The target is a Moraxella cuniculi DSM 21768 protein annotated as "phage tail assembly chaperone protein, E, or 41 or 14", possibly just one domain of it. Its site is a largely helical surface with an adjoining loop.

Target sequence: MSKFTRDTLLKAIAKPAKPKQVTVGDQSFYIRKISVKEQSELAKLNDGKDADVFQGVANLALVGLSDEDGNQLLTTDDLDAVLQMPVEMLFGLADQINHFNGFNKTVETAEKN

Starting antibody Fv: VH: DVQLQESGPSLVKPSQTLSLTCSVTGDTINIYIWSWIRKFPGNRLEYMGYVLLRDFPYYNPSLKSRISITRDTSKNQYYLDLNSVTTEDTATYYCANLLGDYWGQGTLVTVSA VL: DIVLTQSPATLSVTPGNSVSLSCRASQSRKDKLHWYQQKSHESPRLLIKYVSELESGIPSRFRGRGRGTRFRLSINSVETEDFGMYFCQQSSGYSLTFGGGTKLEIK

The predicted pose of the binder on its target:
């Protein structure tokens, strides 16, 4: 086992988490773990004056969809395309991403503290 | 061709928990936002809250921590639990989707000693 | 919190006349303002989404307009089936609220 140094720790932290393969309808996708920074960016997107539930679901898909290596697949330029997805597919993906990231569990734990 | 039907007690005593069930039948493929709304005597409507996707709830702040909305996808049902009721909770309770065209017929719940 | 103020509380009208119902928001709602109708002994019914988008099956005599904090529902040539309660509702962010309602009744 190598010693923990600043450089060794930073390299380990930078490595993307393993993505999860999920199926929504008859389509297969990869979803990813969302970093603390990305969660903060999602919160800012969702606090916009034009934000609503539908845009919030779409923003989650933009950040949570992954390639096979755990890298983010889409960007904010793809928002309109994501909003045109079948509702079942978009909301099903968002449900899977939320569960993979434990977002409701995080809120519940904070409220108890 | 979606139908929603409320069921539960029509009379609840003060300080008890009001528990209602919404049963959903028909093609629900495009319905992912499950809500409860109530109508008070005097014709005021209150949006109580909704569950987004499987288990991500949003609640009216006026109901604070005494409300819970949950769903059971295996039964096509979702539920309202309202704790510590008072006579001011007497209302007709509706289940509905958020911005869709589907509403239950409503169920009158009276809170009385 | 967002407050939606509807006026008047009651509007009496003779069938055939036109009416306009007001909804004022305490903060800007942009296009996240919707209108519902509830007739006696019926469940609420969505009439108009996003200020002006008429729902399928709703007669064209209903028209929504507005921007910012001021919104109106117009009914051109009121019919006897139109009497009942009318509510505005906002969906900005994740919080949803209804206005206090306007009762449309026969004069």
């Amino acid at each position: 086992m190598s010693k923990f140094t600043r450089d060794t720790l930073l390299k380990a932290i930078a490595k993307p988490a393993k993505p999860k393969q999920v199926t929504v309808g008859d389509q297969s996708f990869y979803i990813r773990k969302i970093s603390v920074k990305e969660q903060s960016e999602l919160a800012k997107l969702n606090d916009g004056k034009d934000a609503d539930v539908f845009q919030g679901v779409a923003n989650l898909a933009l950040v949570g969809l992954s390639d096979e290596d755990g890298n983010q697949l889409l960007t904010t330029d793809d928002l309109d395309a994501v909003l045109q997805m079948p509702v079942e597919m978009l909301f099903g993906l968002a449900d899977q991403i939320n569960h993979f990231n434990g977002f409701n569990k995080t809120v519940e734990t904070a409220e108890k503290n | 061709d979606v139908q929603l039907q409320e069921s539960g007690p029509s009379l609840v005593k003060p300080s008890q928990t009001l528990s209602l069930t919404c049963s959903v039948t028909g093609d629900t493929i495009n319905i992912y936002i499950w809500s409860w709304i109530r109508k008070f005597p005097g014709n005021r409507l209150e949006y109580m809250g909704y569950v987004l996707l499987r288990d991500f709830p949003y609640y009216n702040p006026s109901l604070k921590s005494r409300i819970s909305i949950t769903r059971d996808t295996s039964k096509n049902q979702y539920y309202l639990d309202l704790n510590s009721v008072t006579t001011e909770d007497t209302a007709t309770y509706y289940c509905a989707n958020l911005l869709g065209d589907y509403w239950g017929q409503g169920t009158l719940v009276t809170v009385s000693a | 919190d967002i407050v939606l103020t509807q006026s008047p509380a009651t509007l009496s009208v003779t069938p055939g006349n036109s009416v306009s119902l007001s909804c004022r928001a305490s903060q800007s709602r942009k296009d996240k303002l919707h209108w519902y109708q509830q007739k006696s002994h019926e469940s609420p019914r969505l009439l108009i989404k996003y200020v002006s988008e008429l729902e399928s099956g709703i007669p064209s005599r209903f028209r929504g307009r507005g921007r910012g904090t001021r919104f109106r529902l117009s009914i051109n040539s009121v019919e006897t089936e139109d009497f009942g309660m009318y509510f505005c509702q906002q969906s900005s962010g994740y919080s949803l609220t209804f206005g206090g309602g306007t009762k449309l009744e026969i004069k």

All structures and binding changes here are computed, not measured. Numbering runs sequentially along each chain, not by an antibody scheme. H: and L: mark the binder's heavy and light chains, and unprefixed residues are the target's.

At the start, the heavy chain covers nonpolar V53, F54, V57 and F91 and reaches polar E88, D95, H99 and N104. The light chain meets A51, D52 and V53. Each mutant is made from the running best, initially this design, and compared with it.

H:L53→Y + H:D55→W + L:K32→R: probably a much worse binder, by prediction. Beforehand, H:L53 rests on F91, A94 and D95, H:D55 hydrogen-bonds to N104, and L:K32 forms a salt bridge with D52. The mutant has no reliable pose. Arginine keeps the charge, but the two bulky rings may be hard to accommodate.

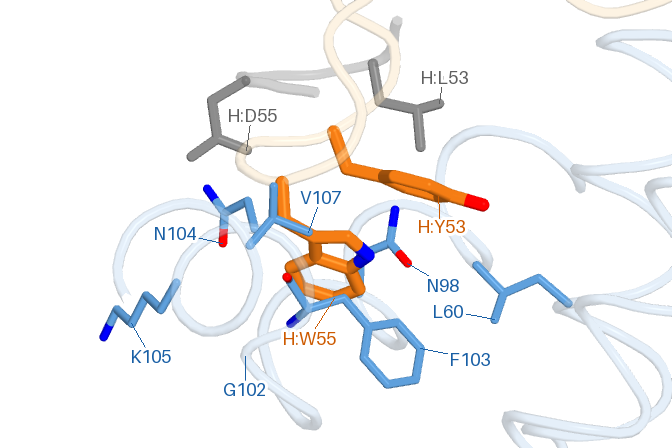
H:L53→Y and H:D55→W are overlaid on the earlier pose near N98, F103 and N104, with old side chains gray, new ones orange and target residues blue. Each close-up shows one of several predicted models, with close polar atoms joined by dashes; only those that persist from model to model count as bonds in the text.

With H:R54→D + H:L98→N in place, the binder is predicted to fall far short of the running best. H:R54 pairs with D95 and hydrogen-bonds to H99, while H:L98 lies against V53. No dependable model of the new complex emerges. An acid facing D95 and an amide facing valine are both plausible mismatches.

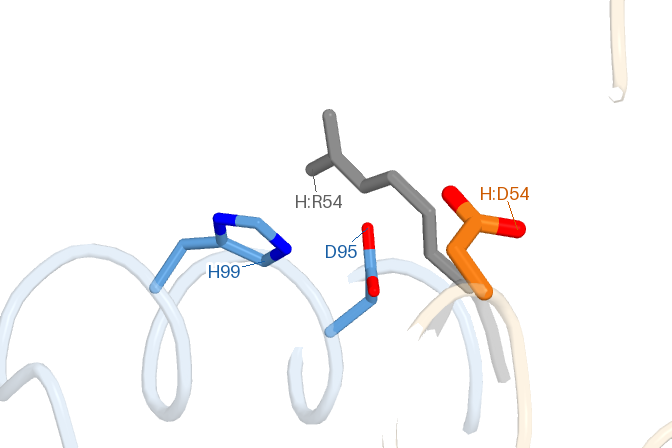
H:R54→D is overlaid on the earlier pose beside D95 and H99.

For binding to the target, H:L53→H + H:D55→T + L:G93→K is predicted to be harmful. The edits replace the leucine on F91, the aspartate bonded to N104, and a CDR-L3 glycine whose backbone hydrogen-bonds to that of A51. The new pose is uncertain, but so close a backbone approach may leave little room for lysine.

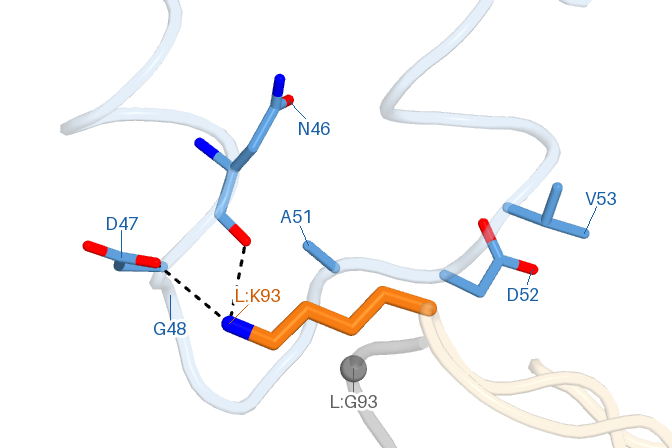
L:G93→K is shown with D47, A51, D52 and V53.

H:L53→Y + L:Y94→L renders the modelled binder far less sticky toward the target. The original residues touch the F91 region and V53, respectively, and their replacements cannot be placed with confidence. Leucine may cover V53 less well than a ring, or the new tyrosine's hydroxyl may lack a partner.

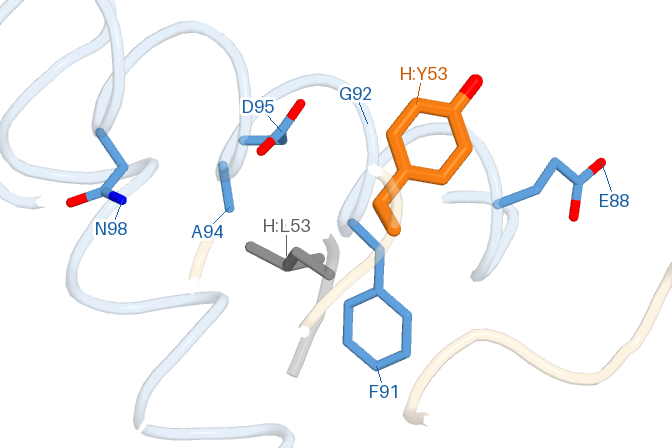
H:L53→Y is shown among F91, A94, D95 and N98.

H:R54→N + H:L99→V: a much weaker binder is expected. Asparagine cannot keep the salt bridge to D95, and valine has less reach than the leucine touching F54. Either could matter, though no trustworthy pose is available to check.

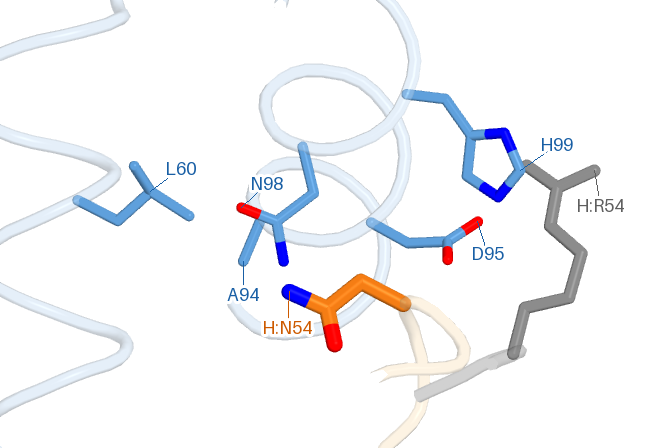
H:R54→N is overlaid on the earlier pose near D95, N98 and H99.

With H:I29→R + H:F56→M in place, the binder is predicted to outbind the running best, and it takes over that role. H:I29 sits against E88 and H:F56 against N104, whereas the new arginine only grazes E88 and the methionine brushes N98. A positive charge near E88 may help, but no salt bridge appears, and these light contacts do not explain the gain.

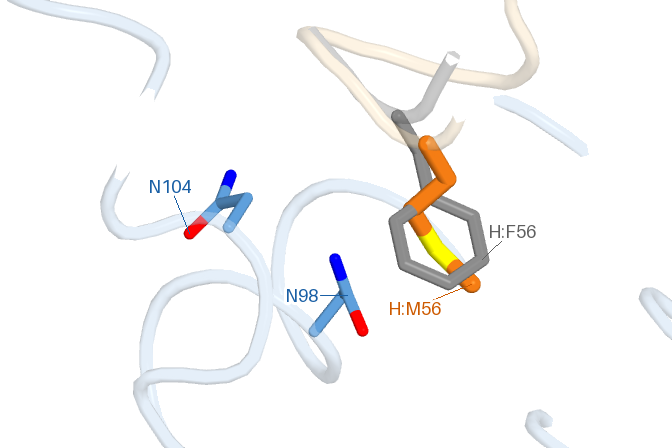
H:F56→M is shown beside N98 and N104.

For binding, H:L53→F + L:S91→T is computed to be detrimental. In the running best, H:L53 touches A94, D95 and N98. Phenylalanine adds V57 and F91 but gives up N98, while L:T91 skims D52 just as serine does. The pose also shifts and H:Y50 loses V53, which may outweigh the ring's new nonpolar contacts.

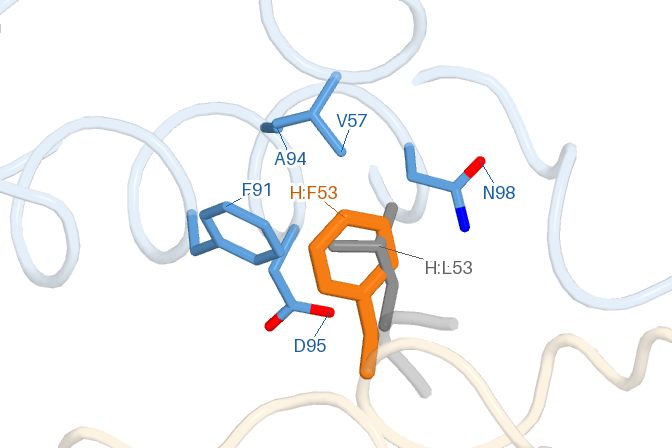
H:L53→F is shown with V57, F91, A94, D95 and N98.

H:L53→F + H:D101→E + L:K30→S makes the modelled binder stickier, and all three edits carry forward. Here phenylalanine reaches V57 and F91 while keeping A94, D95 and N98. L:S30 surrenders lysine's salt bridge to D50 and only just reaches K49 and D50, and neither acid at H:101 makes a steady contact. Elsewhere, L:R29 gains a salt bridge to D47 and H:M56 meets F103. The same phenylalanine features in the previous mutant's loss, so its value seems to depend on the accompanying edits.

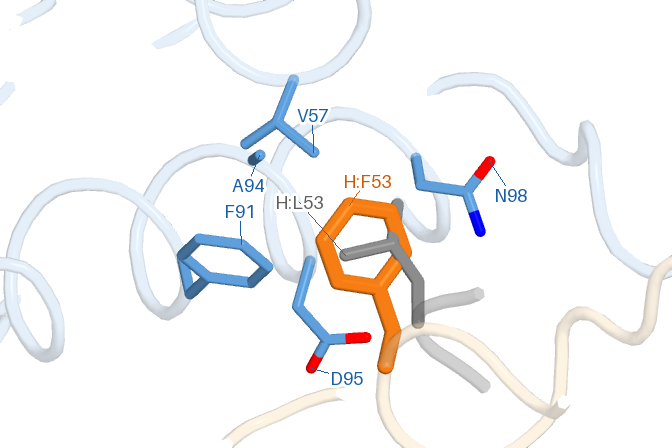
H:L53→F is shown against V57, F91, A94, D95 and N98.

H:Y32→M + H:L52→Y: probably a better binder, as modelled, and the new running best. Methionine keeps E88 and F91 but releases V87, which H:N30 picks up. H:Y52 touches the same V53, V57 and F91 as leucine, and H:F53 extends to L60. Meanwhile H:M56 loses F103 and H:L98 loses V53. A snugger fit over the nonpolar patch is plausible, but neither edit can be credited alone.

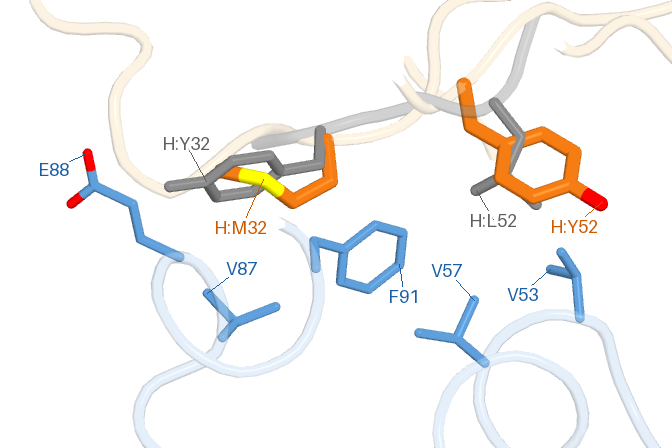
H:L52→Y and H:Y32→M are shown with V53, V57, V87, E88 and F91.

With H:Y50→T + L:K32→L in place, the binder is expected to badly underperform the running best. H:Y50 covers V53, while L:K32 by now bonds to the backbone of D50 as well as pairing with D52. The mutant's placement is unresolved. Leucine can make neither polar interaction, and threonine may be too short to reach V53.

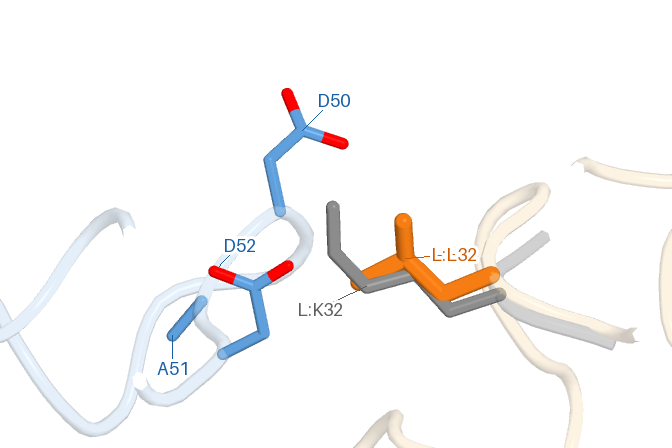
L:K32→L is overlaid on the earlier pose beside D50, A51 and D52.

For predicted binding, H:Y50→W + L:Y94→F is very harmful. Both tyrosines lie against V53, and although both replacements are aromatic, no convincing pose results. Ring shape or a hydroxyl may matter, but the known contacts cannot say which.

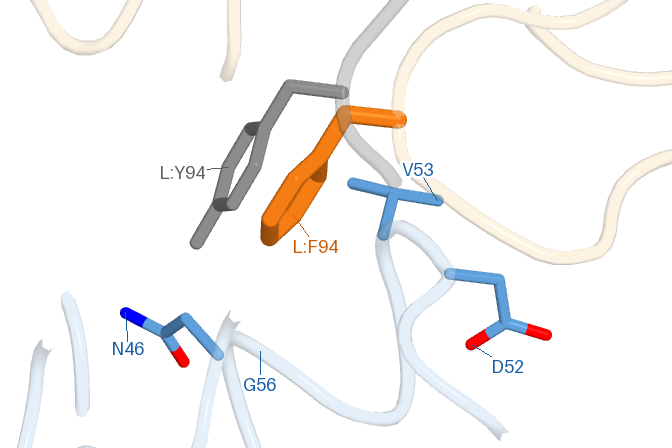
L:Y94→F is shown near N46, D52, V53 and G56.

H:R54→H + L:G93→A + L:Y94→E leaves the binder much less sticky in the prediction. The old residues engage D95 and H99, the A51 backbone, and V53, respectively, and the new contacts are unknown. Histidine is mostly uncharged, alanine may crowd the loop, and glutamate brings a negative charge near D52.

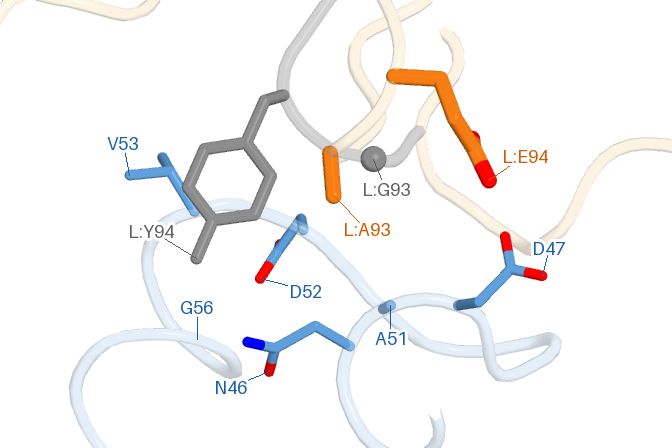
L:G93→A and L:Y94→E are overlaid on the earlier pose near A51, D52 and V53.

H:Y50→F + H:R54→K + H:L98→P: a far poorer binder is predicted. The edits affect contacts with V53, with D95 and H99, and with F54, where H:L98 now rests. No firm pose is found. Lysine keeps the charge but not arginine's flat, multiply bonding tip, and proline could distort CDR-H3, so the cause stays open.

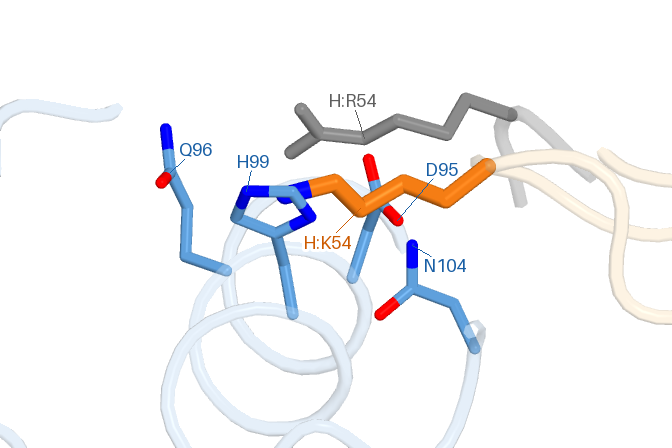
H:R54→K is overlaid on the earlier pose near D95, Q96 and H99.

With H:R29→N + L:G93→L in place, the binder is computed to trail the running best by a wide margin. H:R29 has by now settled against E88, and L:G93 still bonds to A51. The mutant lacks a credible pose. Asparagine loses reach and charge, and leucine may crowd the loop, as suspected for lysine and alanine.

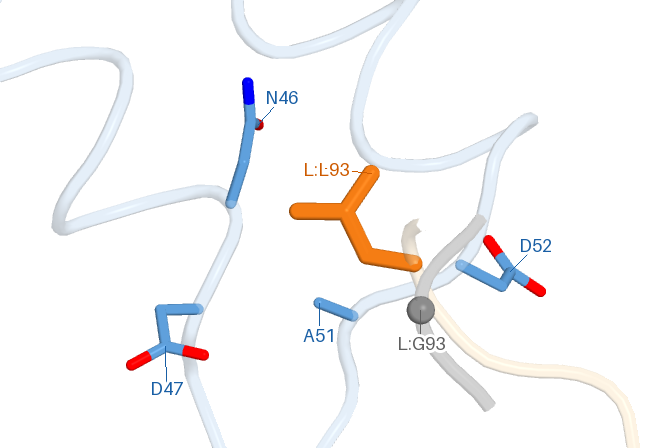
L:G93→L is overlaid on the earlier pose near N46, D47, A51 and D52.

For binding, H:I33→G + L:Y94→L is expected to be severely damaging. H:I33 spans V53, F54 and F91, and L:Y94 also touches V53. The resulting complex is too uncertain to read, but removing isoleucine's side chain could leave a hole over the nonpolar patch.

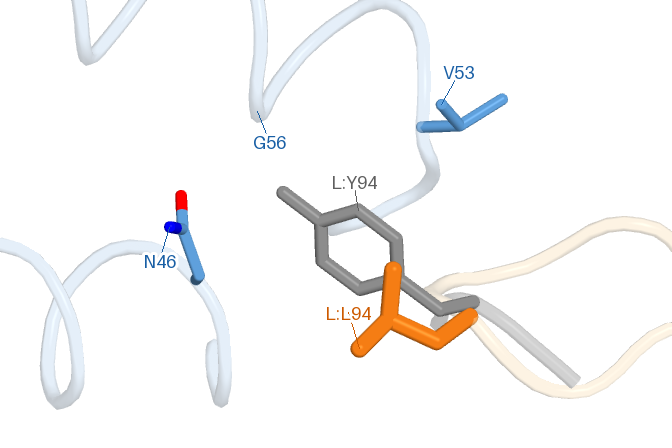
L:Y94→L is overlaid on the earlier pose beside N46, V53 and G56.

The best design overall carries H:I29→R + H:Y32→M + H:L52→Y + H:L53→F + H:F56→M + H:D101→E + L:K30→S. It is predicted to bind far better than the start, with moderate confidence in its interface.

Final sequence: VH: DVQLQESGPSLVKPSQTLSLTCSVTGDTRNIMIWSWIRKFPGNRLEYMGYVYFRDMPYYNPSLKSRISITRDTSKNQYYLDLNSVTTEDTATYYCANLLGEYWGQGTLVTVSA VL: DIVLTQSPATLSVTPGNSVSLSCRASQSRSDKLHWYQQKSHESPRLLIKYVSELESGIPSRFRGRGRGTRFRLSINSVETEDFGMYFCQQSSGYSLTFGGGTKLEIK

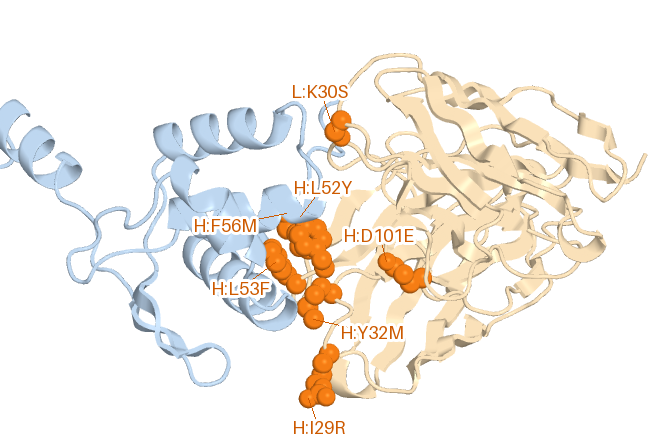
The whole final complex is shown with the target pale blue, the binder pale orange and side chains that differ from the start as orange spheres.

The predictions favor broad nonpolar cover over V53, F54, V57, L60 and F91, supplied by H:M32, H:I33, H:Y50, H:Y52, H:F53, H:L98 and L:Y94. Around that patch, they favor positive side chains facing the target's acids: H:R54 at D95, L:K32 at D52, L:R29 at D47 and, without a salt bridge, H:R29 at E88. They also favor keeping the hydrogen bond from H:D55 to N104 and a glycine at L:93 against the A51 backbone.

They disfavor shrinking the residues over the nonpolar patch, putting tyrosine or histidine at H:53, and replacing H:Y50, H:R54, L:K32, L:G93 or L:Y94, even with similar residues. Every mutant combines edits, so these are recurring patterns, and no single position's effect is established.